# Point mutations in an antibody against an RNA polymerase alpha C-terminal domain

The target is an RNA polymerase alpha subunit C-terminal domain-containing protein from the Terrabacteria group, or possibly one domain of it: MTEANSGHPFPPGMSRPALQALEVAGITSLEDIARHSEAELLKLHGFGPKSIRILRPALEQIGLAFAESGKKR

The starting binder is an antibody Fv with a heavy and a light chain: VH: QVQLVQSGAEVKKPGASVKVSCKASGYTFLLDSIEWVRQAPRQGLEWMGEILIGINLTILNQKFKDRVTMTRDTSTSTVYMELSSLRSEDTAVYYCAREGSYDVIDYWGQGTLVTVSS VL: DIVMTQTPLSLSVTPGQPASISCRSSQSVLTGSGTNYLYWYLHKPGQPPQLLIYEASNRASGVPDRFSGSGSGTDFTLKISRVEAEDVGVYYCMQGLEVPNTFGGGTKVEIK

In silico complex, binder last:
């Protein structure tokens, strides 16, 4: 079973505060992002609407999307 | 240190297109987005859209979706906004602006007056 | 679209007197992080817009402390404790939470 850097890295353009917020939350890949809803991620200090706009197309490129609010994956 | 320098004023006839440039310096161009805001005479500020430079993606106000194209040239750190099918109500000053960390629009270009007259 | 409503449309203020501008959004601009995506700009004649306040209450760099922002959710206020001649212009609130970002209609501040 391969565990390496499994998961796609974040796209360019993510702000330093947003990356720090994700790191503190243990979110390190696009696959990790997809386990959370937009509303959940916006609870993270430093992670704002621009981060959502950057991440949405990145998720779509690999067939993923943000989780729906109130549902877990 | 951060500068956004726009192309000069333009006079156009109805039905034409205009392309305004915005050259950025003093920061890492690929890490931020450039937004476009306009102000018609005796009107307020109106957000037109943004280009996410790093992923080369535009997000447009639906009002302009069919008439606005935004592109970037990373080799010159320049963004272009093209507005087509011009009407007299498109007469306005067009601003580019940087959106940086914490989703803050903090630096603005000097503005480009576009006048549409018959 | 989130509609931003400013009042009043204009203010005529004696130099040294306070001014207060209200901005109301049609939907909350507050997220679960406790951040309000609400901004105040001053647009002086012949200049590009200038950021005054970000996230409802934080002064931008170089902005005098006579400017303060307050409020949360849908109701916001910009206050100028003592209006000076250089403060003349049109003040706009803006929400940055949802696309399209939207501005209030503006409040013109003049010295009388």

The site centres on a target helix carrying Pro49, Lys50, Arg53, Ile54 and Pro57. Acidic heavy-chain residues meet its positive charges, with Asp32 and Asp103 at target Lys50, and Glu50 and Glu99 at target Arg53. Hydrophobic side chains from CDR-H2 lie along this helix and reach target Pro12 in a nearby loop. CDR-L1 covers target Leu42, Lys43 and Pro49.

Antibody residues are marked heavy or light and numbered sequentially along each chain. All structures and effects described here are predictions from a model, and none has been checked by experiment.

## 1. Light Thr31→Trp

Light Thr31 in CDR-L1 rests against target Leu42. Does Thr31→Trp leave the antibody binding better or worse than the starting design?

Worse, by prediction, so threonine stays. The model cannot place this mutant on the target with confidence, which leaves its contacts unknown. The indole ring may be too bulky for a spot that accommodates threonine.

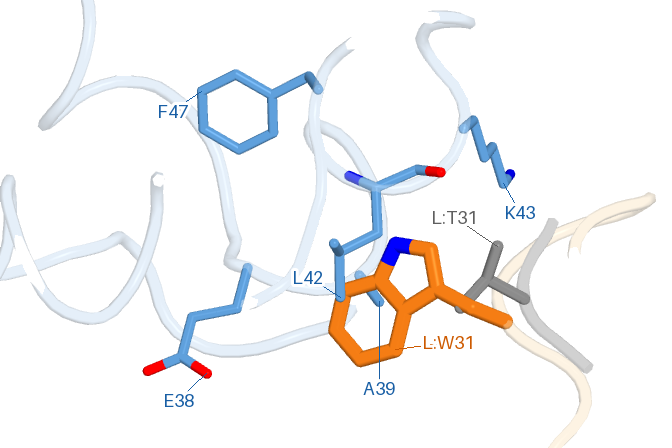
Light Thr31→Trp is laid onto the starting design's pose, with the old side chain gray, the new one orange, and target Glu38, Ala39, Leu42, Lys43 and Phe47 blue. Each close-up shows one of several predicted models, with close polar atoms joined by dashes; a bond that most other predictions lack is treated as absent in the text.

## 2. Heavy Leu31→Asn

Heavy Leu31 in CDR-H1 only grazes target Gly13 and Lys50. After the Leu31→Asn mutation, does binding go down?

No, predicted binding stays level, and the mutation is not kept. Asparagine brushes the same residues just as lightly. With so little contact, trading a hydrophobic side chain for a polar one probably matters little.

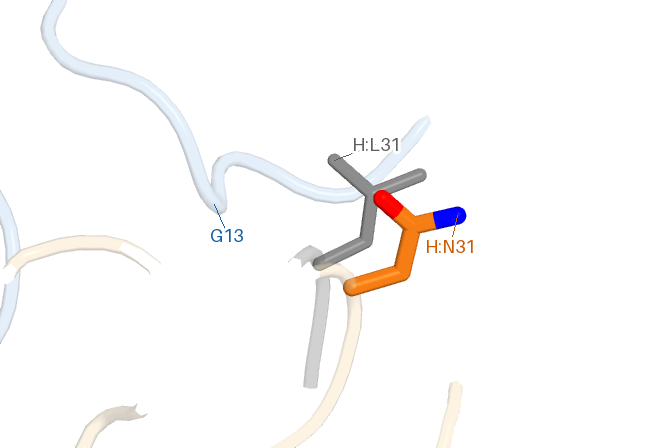
Heavy Leu31→Asn is shown with target Gly13.

## 3. Heavy Leu57→Val

Heavy Leu57 in CDR-H2 lies against target Pro57. If Leu57→Val goes into the antibody, is the complex more or less stable?

More stable, in the model, and this mutant becomes the best design so far. Valine lies against the same proline, so no new partner explains the gain. Being shorter and β-branched, it may make this nonpolar contact while giving up less freedom of movement.

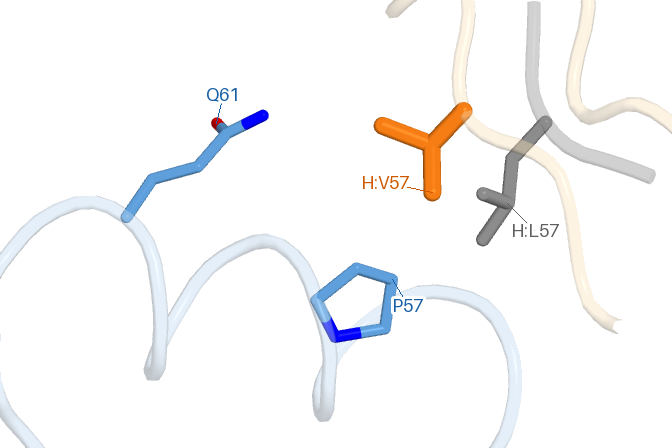
Heavy Leu57→Val is shown with target Pro57 and Gln61.

## 4. Light Ser33→Ala

Light Ser33 in CDR-L1 sits against target Lys43. With Ser33→Ala, does the antibody hold the target more or less tightly than the best design so far?

Neither; computed binding looks about equal, and serine stays. Alanine keeps the contact with target Lys43, which suggests that the serine hydroxyl contributes little.

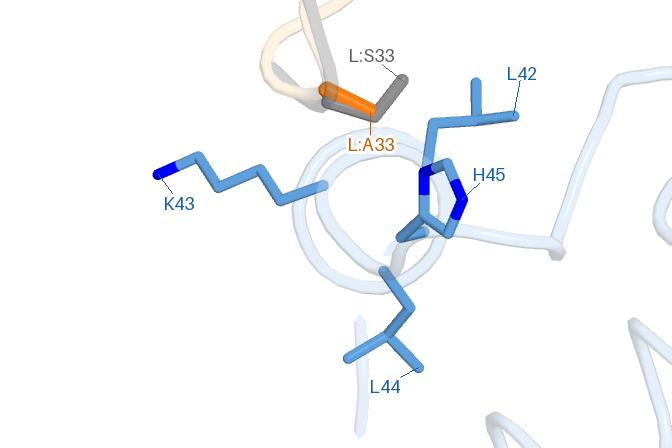
Light Ser33→Ala is shown with target Leu42, Lys43, Leu44 and His45.

## 5. Light Gly32→Asp

Light Gly32 in CDR-L1 makes only glancing contact with target Leu42 and Lys43. Does binding drop after Gly32→Asp?

Yes, it is predicted to drop, and glycine stays. Aspartate presses against target Lys43 and forms a salt bridge with it, so the new contacts do not explain the loss. A surface salt bridge may fail to repay the cost of stripping water from its charges, or the loop may need glycine's backbone freedom.

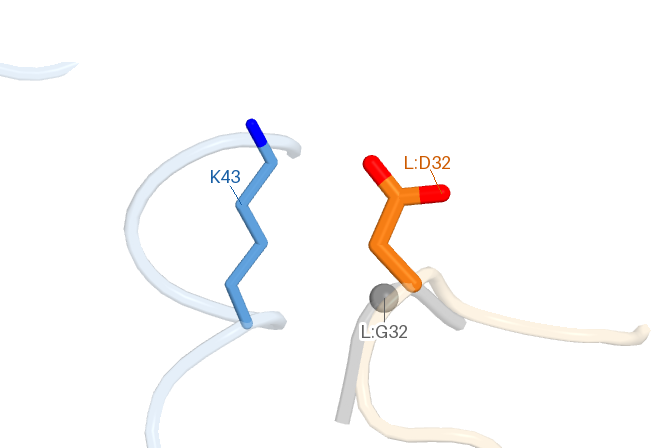
Light Gly32→Asp is shown with target Lys43.

## 6. Heavy Asn56→Gly

Heavy Asn56 in CDR-H2 has no lasting contact with the target. With Asn56→Gly, is the complex more or less stable?

About equally stable, by prediction, so the mutation is set aside. Glycine does not engage the target either. Although the neighbouring heavy Ile55 and Val57 belong to the interface, this side chain seems dispensable for binding.

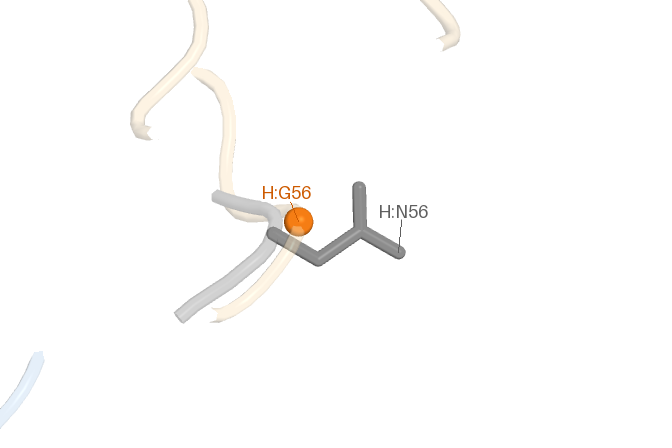
Heavy Asn56→Gly is shown with no target residue near enough to draw.

## 7. Heavy Leu31→Met

In the best design so far, heavy Leu31 brushes target Pro12 and Gly13. Does Leu31→Met leave the antibody binding its target better or worse?

Neither; modelled binding is much the same, and leucine stays. Methionine makes only faint contact with target Gly13. Since asparagine is also neutral here, this position probably lies too far out on the rim for either change to count.

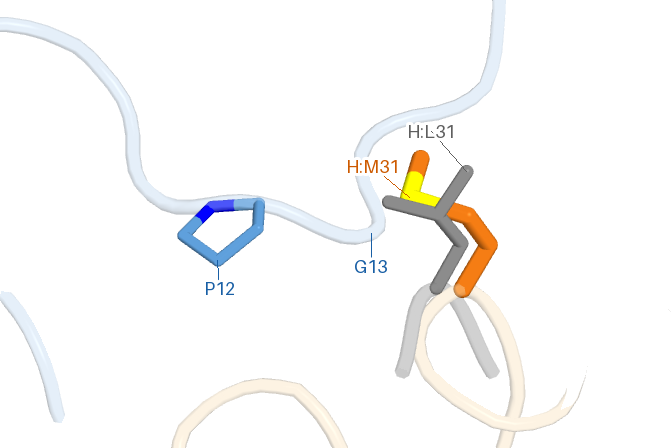
Heavy Leu31→Met is shown with target Pro12 and Gly13.

## 8. Light Gly96→Gln

Light Gly96 in CDR-L3 just reaches target Pro49 and Arg53. After Gly96→Gln, does binding weaken?

No, it is expected to hold level, and glycine stays. Glutamine also just reaches these residues, but contacts shift around it. Heavy Ser33 gains a hydrogen bond to target Lys50, and light Asn101 gains one to target Arg53. That arginine loses its salt bridge with heavy Glu99 and its packing with heavy Glu50, so the gains and losses may cancel.

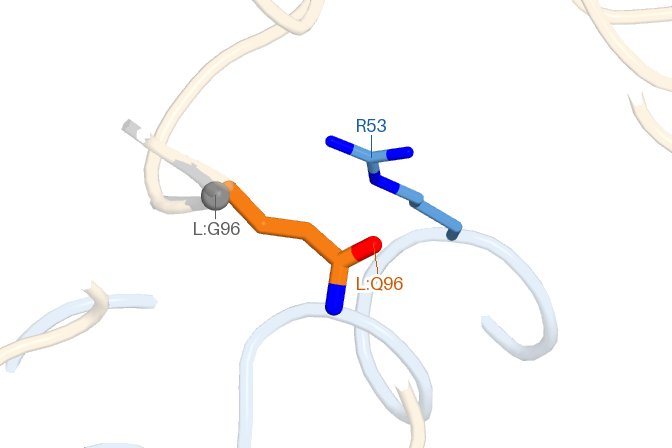
Light Gly96→Gln is shown with target Arg53.

## 9. Light Asn101→Phe

Light Asn101 in CDR-L3 makes no consistent target contact in the best design so far. If Asn101→Phe goes in, is the complex more or less stable?

Far more stable, the model predicts, and this mutant becomes the best design so far. Phenylalanine settles against target Arg53. An aromatic ring suits arginine, whose flat charged group and aliphatic stem can both lie against it, and this probably drives the gain.

Neighbouring changes may help too. Heavy Leu52 now meets target Arg53, heavy Ile55 meets target Ile54, and heavy Asp103 meets target Pro49, although heavy Glu50 loses its packing against the arginine.

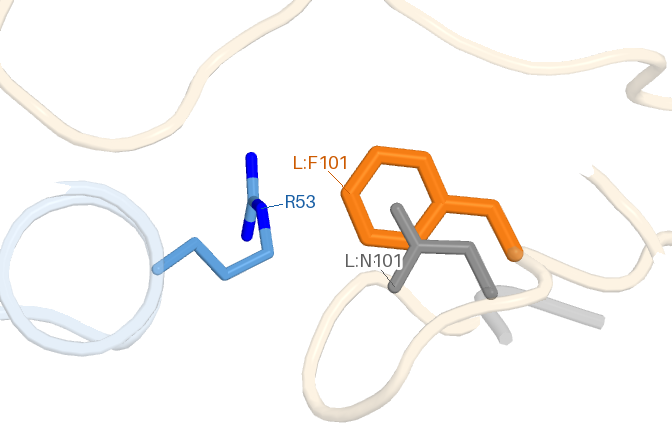
Light Asn101→Phe is shown with target Arg53.

## 10. Heavy Asp103→Glu

Heavy Asp103 in CDR-H3 fits against target Gly48, Pro49 and Lys50 and hydrogen-bonds to the Lys50 backbone. Does Asp103→Glu tighten or loosen the antibody's hold on the target?

Neither; predicted binding is about equal, and aspartate stays. Glutamate preserves those contacts and adds a hydrogen bond to the backbone of target Gly48. Elsewhere, the backbones of heavy Gly100 and light Ser33 bond to target Lys50 and His45 respectively, and heavy Ser101 meets target Ser15.

These additions bring no clear benefit. Either carboxylate can probably do the main job of accepting a hydrogen bond at the start of the target helix, where backbone NH groups lack helical partners.

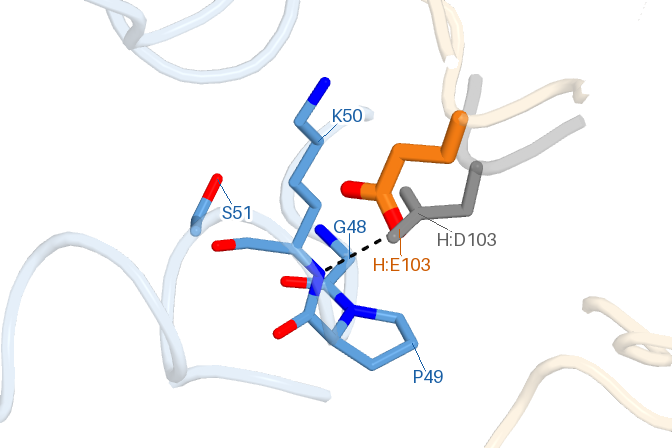
Heavy Asp103→Glu is shown with target Gly48, Pro49, Lys50 and Ser51.

## 11. Light Ser33→Gly

Light Ser33 leans on target Lys43, and its backbone hydrogen-bonds to that of target Leu42. Does binding go down after Ser33→Gly?

Yes, computed binding goes down, so serine stays. The backbone bond survives, but the contact with target Lys43 is lost. New contacts from heavy Gly100, heavy Ser101 and light Leu97, to target Lys50, Ser15 and Pro49 respectively, do not make up for the change. Because alanine is tolerated, the β-carbon is probably what matters, either by touching the lysine or by steadying the loop.

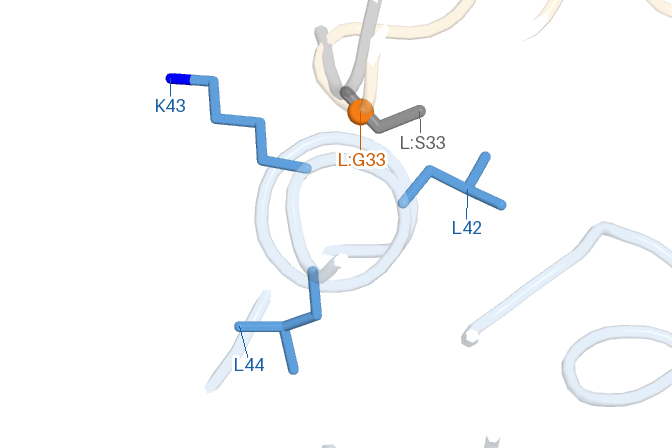
Light Ser33→Gly is shown with target Leu42, Lys43 and Leu44.

## 12. Light Leu97→Thr

Light Leu97 in CDR-L3 skims target Pro49. With Leu97→Thr, is the complex more or less stable?

Less stable, by prediction, and leucine stays. Threonine skims the same proline, and the differences appear elsewhere. Packing is lost between heavy Leu52 and target Arg53, heavy Asp103 and target Pro49, and light Thr31 and target Leu42. Meanwhile, heavy Gly100 and Ser101 again pick up target Lys50 and Ser15. Leucine may act indirectly, by supporting the surrounding loops.

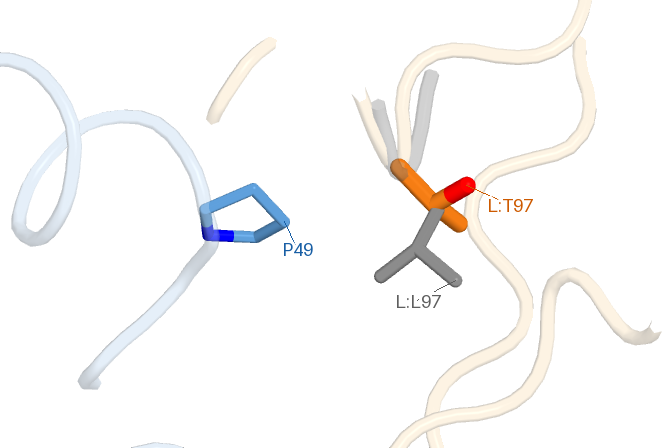
Light Leu97→Thr is shown with target Pro49.

## 13. Light Tyr37→Leu

Light Tyr37 in CDR-L1 lies against target Pro49. Does Tyr37→Leu leave the antibody binding better or worse?

Far worse, in the model, so tyrosine stays. Leucine still touches the proline, but heavy Asp103 loses its packing against target Gly48 and Pro49 and its hydrogen bond to the Lys50 backbone. Aromatic rings pair well with proline, and this tyrosine probably also helps to hold CDR-H3 against the start of the helix.

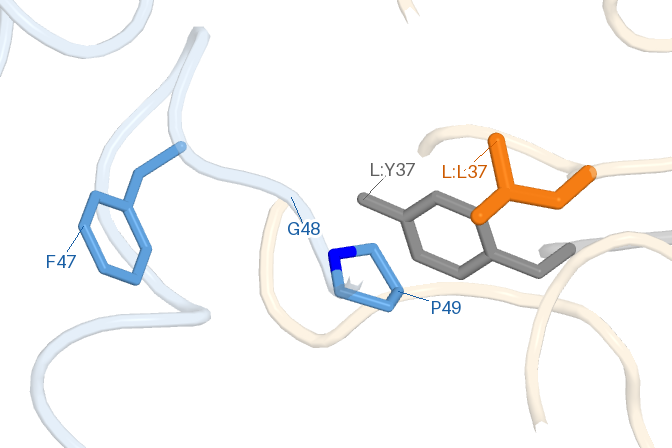
Light Tyr37→Leu is shown with target Phe47, Gly48 and Pro49.

## 14. Heavy Asp103→Met

Heavy Asp103 contacts target Gly48, Pro49 and Lys50, with a hydrogen bond to the lysine's backbone. After Asp103→Met, does binding fall?

Yes, it is predicted to fall, and aspartate stays. Methionine still touches target Gly48 and Lys50 but loses both the proline contact and the hydrogen bond. Glutamate keeps these and is tolerated, which points to a need for a good hydrogen-bond acceptor, probably a negatively charged one.

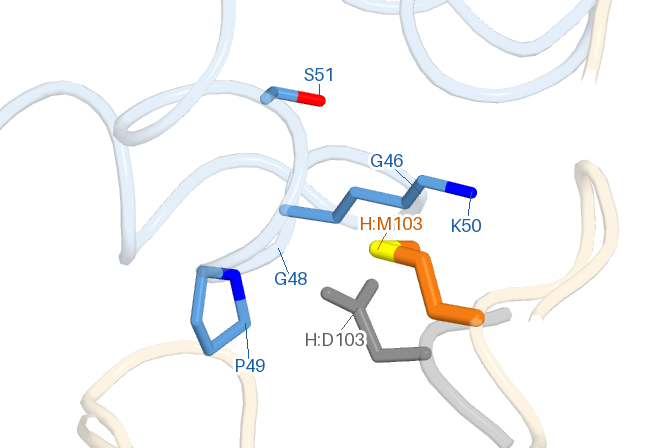
Heavy Asp103→Met is shown with target Gly46, Gly48, Pro49, Lys50 and Ser51.

## 15. Heavy Gly100→Thr

Heavy Gly100 in CDR-H3 has only slight contact with target Lys50. If Gly100→Thr goes in, is the complex more or less stable?

More stable, by prediction, and the mutation is kept. The threonine backbone hydrogen-bonds to target Lys50 and heavy Ser101 meets target Ser15, while heavy Leu52 loses its contact with target Arg53. The same gains appear in mutants that do not improve, so they cannot fully explain the result. Threonine may stiffen the loop in a shape suited to binding.

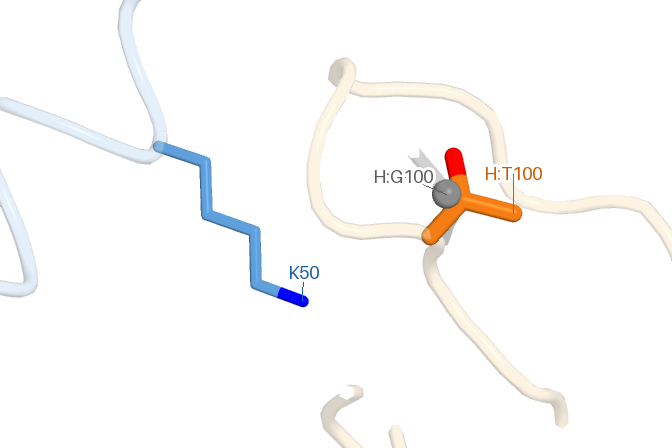
Heavy Gly100→Thr is shown with target Lys50.

## What does this target want from a binder?

The best design overall carries heavy Leu57→Val, heavy Gly100→Thr and light Asn101→Phe: VH: QVQLVQSGAEVKKPGASVKVSCKASGYTFLLDSIEWVRQAPRQGLEWMGEILIGINVTILNQKFKDRVTMTRDTSTSTVYMELSSLRSEDTAVYYCARETSYDVIDYWGQGTLVTVSS VL: DIVMTQTPLSLSVTPGQPASISCRSSQSVLTGSGTNYLYWYLHKPGQPPQLLIYEASNRASGVPDRFSGSGSGTDFTLKISRVEAEDVGVYYCMQGLEVPFTFGGGTKVEIK

It is predicted to bind far better than the starting design, and its interface is modelled with confidence.

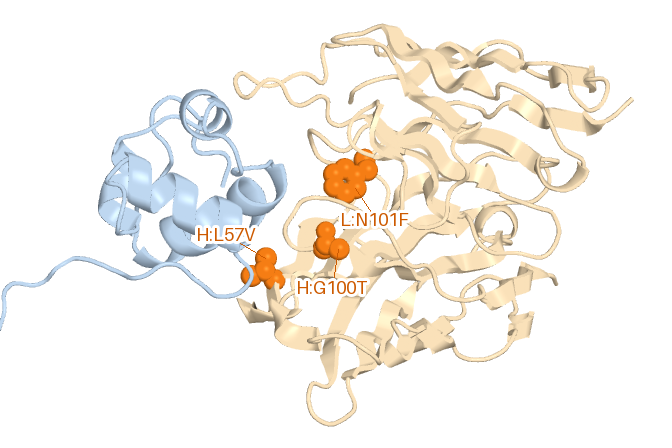
The whole final complex is shown with the target pale blue, the antibody pale orange, and the side chains that differ from the start as orange spheres.

The predictions favor a binder that surrounds the target helix from Pro49 to Pro57 with aromatic, acidic and aliphatic side chains. The largest effects involve aromatic rings, with light Phe101 on target Arg53 and light Tyr37 on target Pro49. Heavy position 103 suits aspartate or glutamate at the start of the helix. Heavy Glu50 and Glu99 form salt bridges with target Arg53, though no mutant tests them.

Around this core, the predictions favor valine over leucine at heavy 57 and threonine over glycine at heavy 100. Near target Leu42 and Lys43 they favor small residues, with threonine at light 31, glycine at light 32, and serine or alanine at light 33. Heavy 31, heavy 56 and light 96 tolerate the replacements tried.

The changes to avoid are great bulk at light 31, aspartate at light 32 despite its salt bridge, and removal of the side chain at light 33. The predictions also weigh against giving up the ring at light 37, the acid at heavy 103, or the leucine at light 97, even though that leucine hardly reaches the target.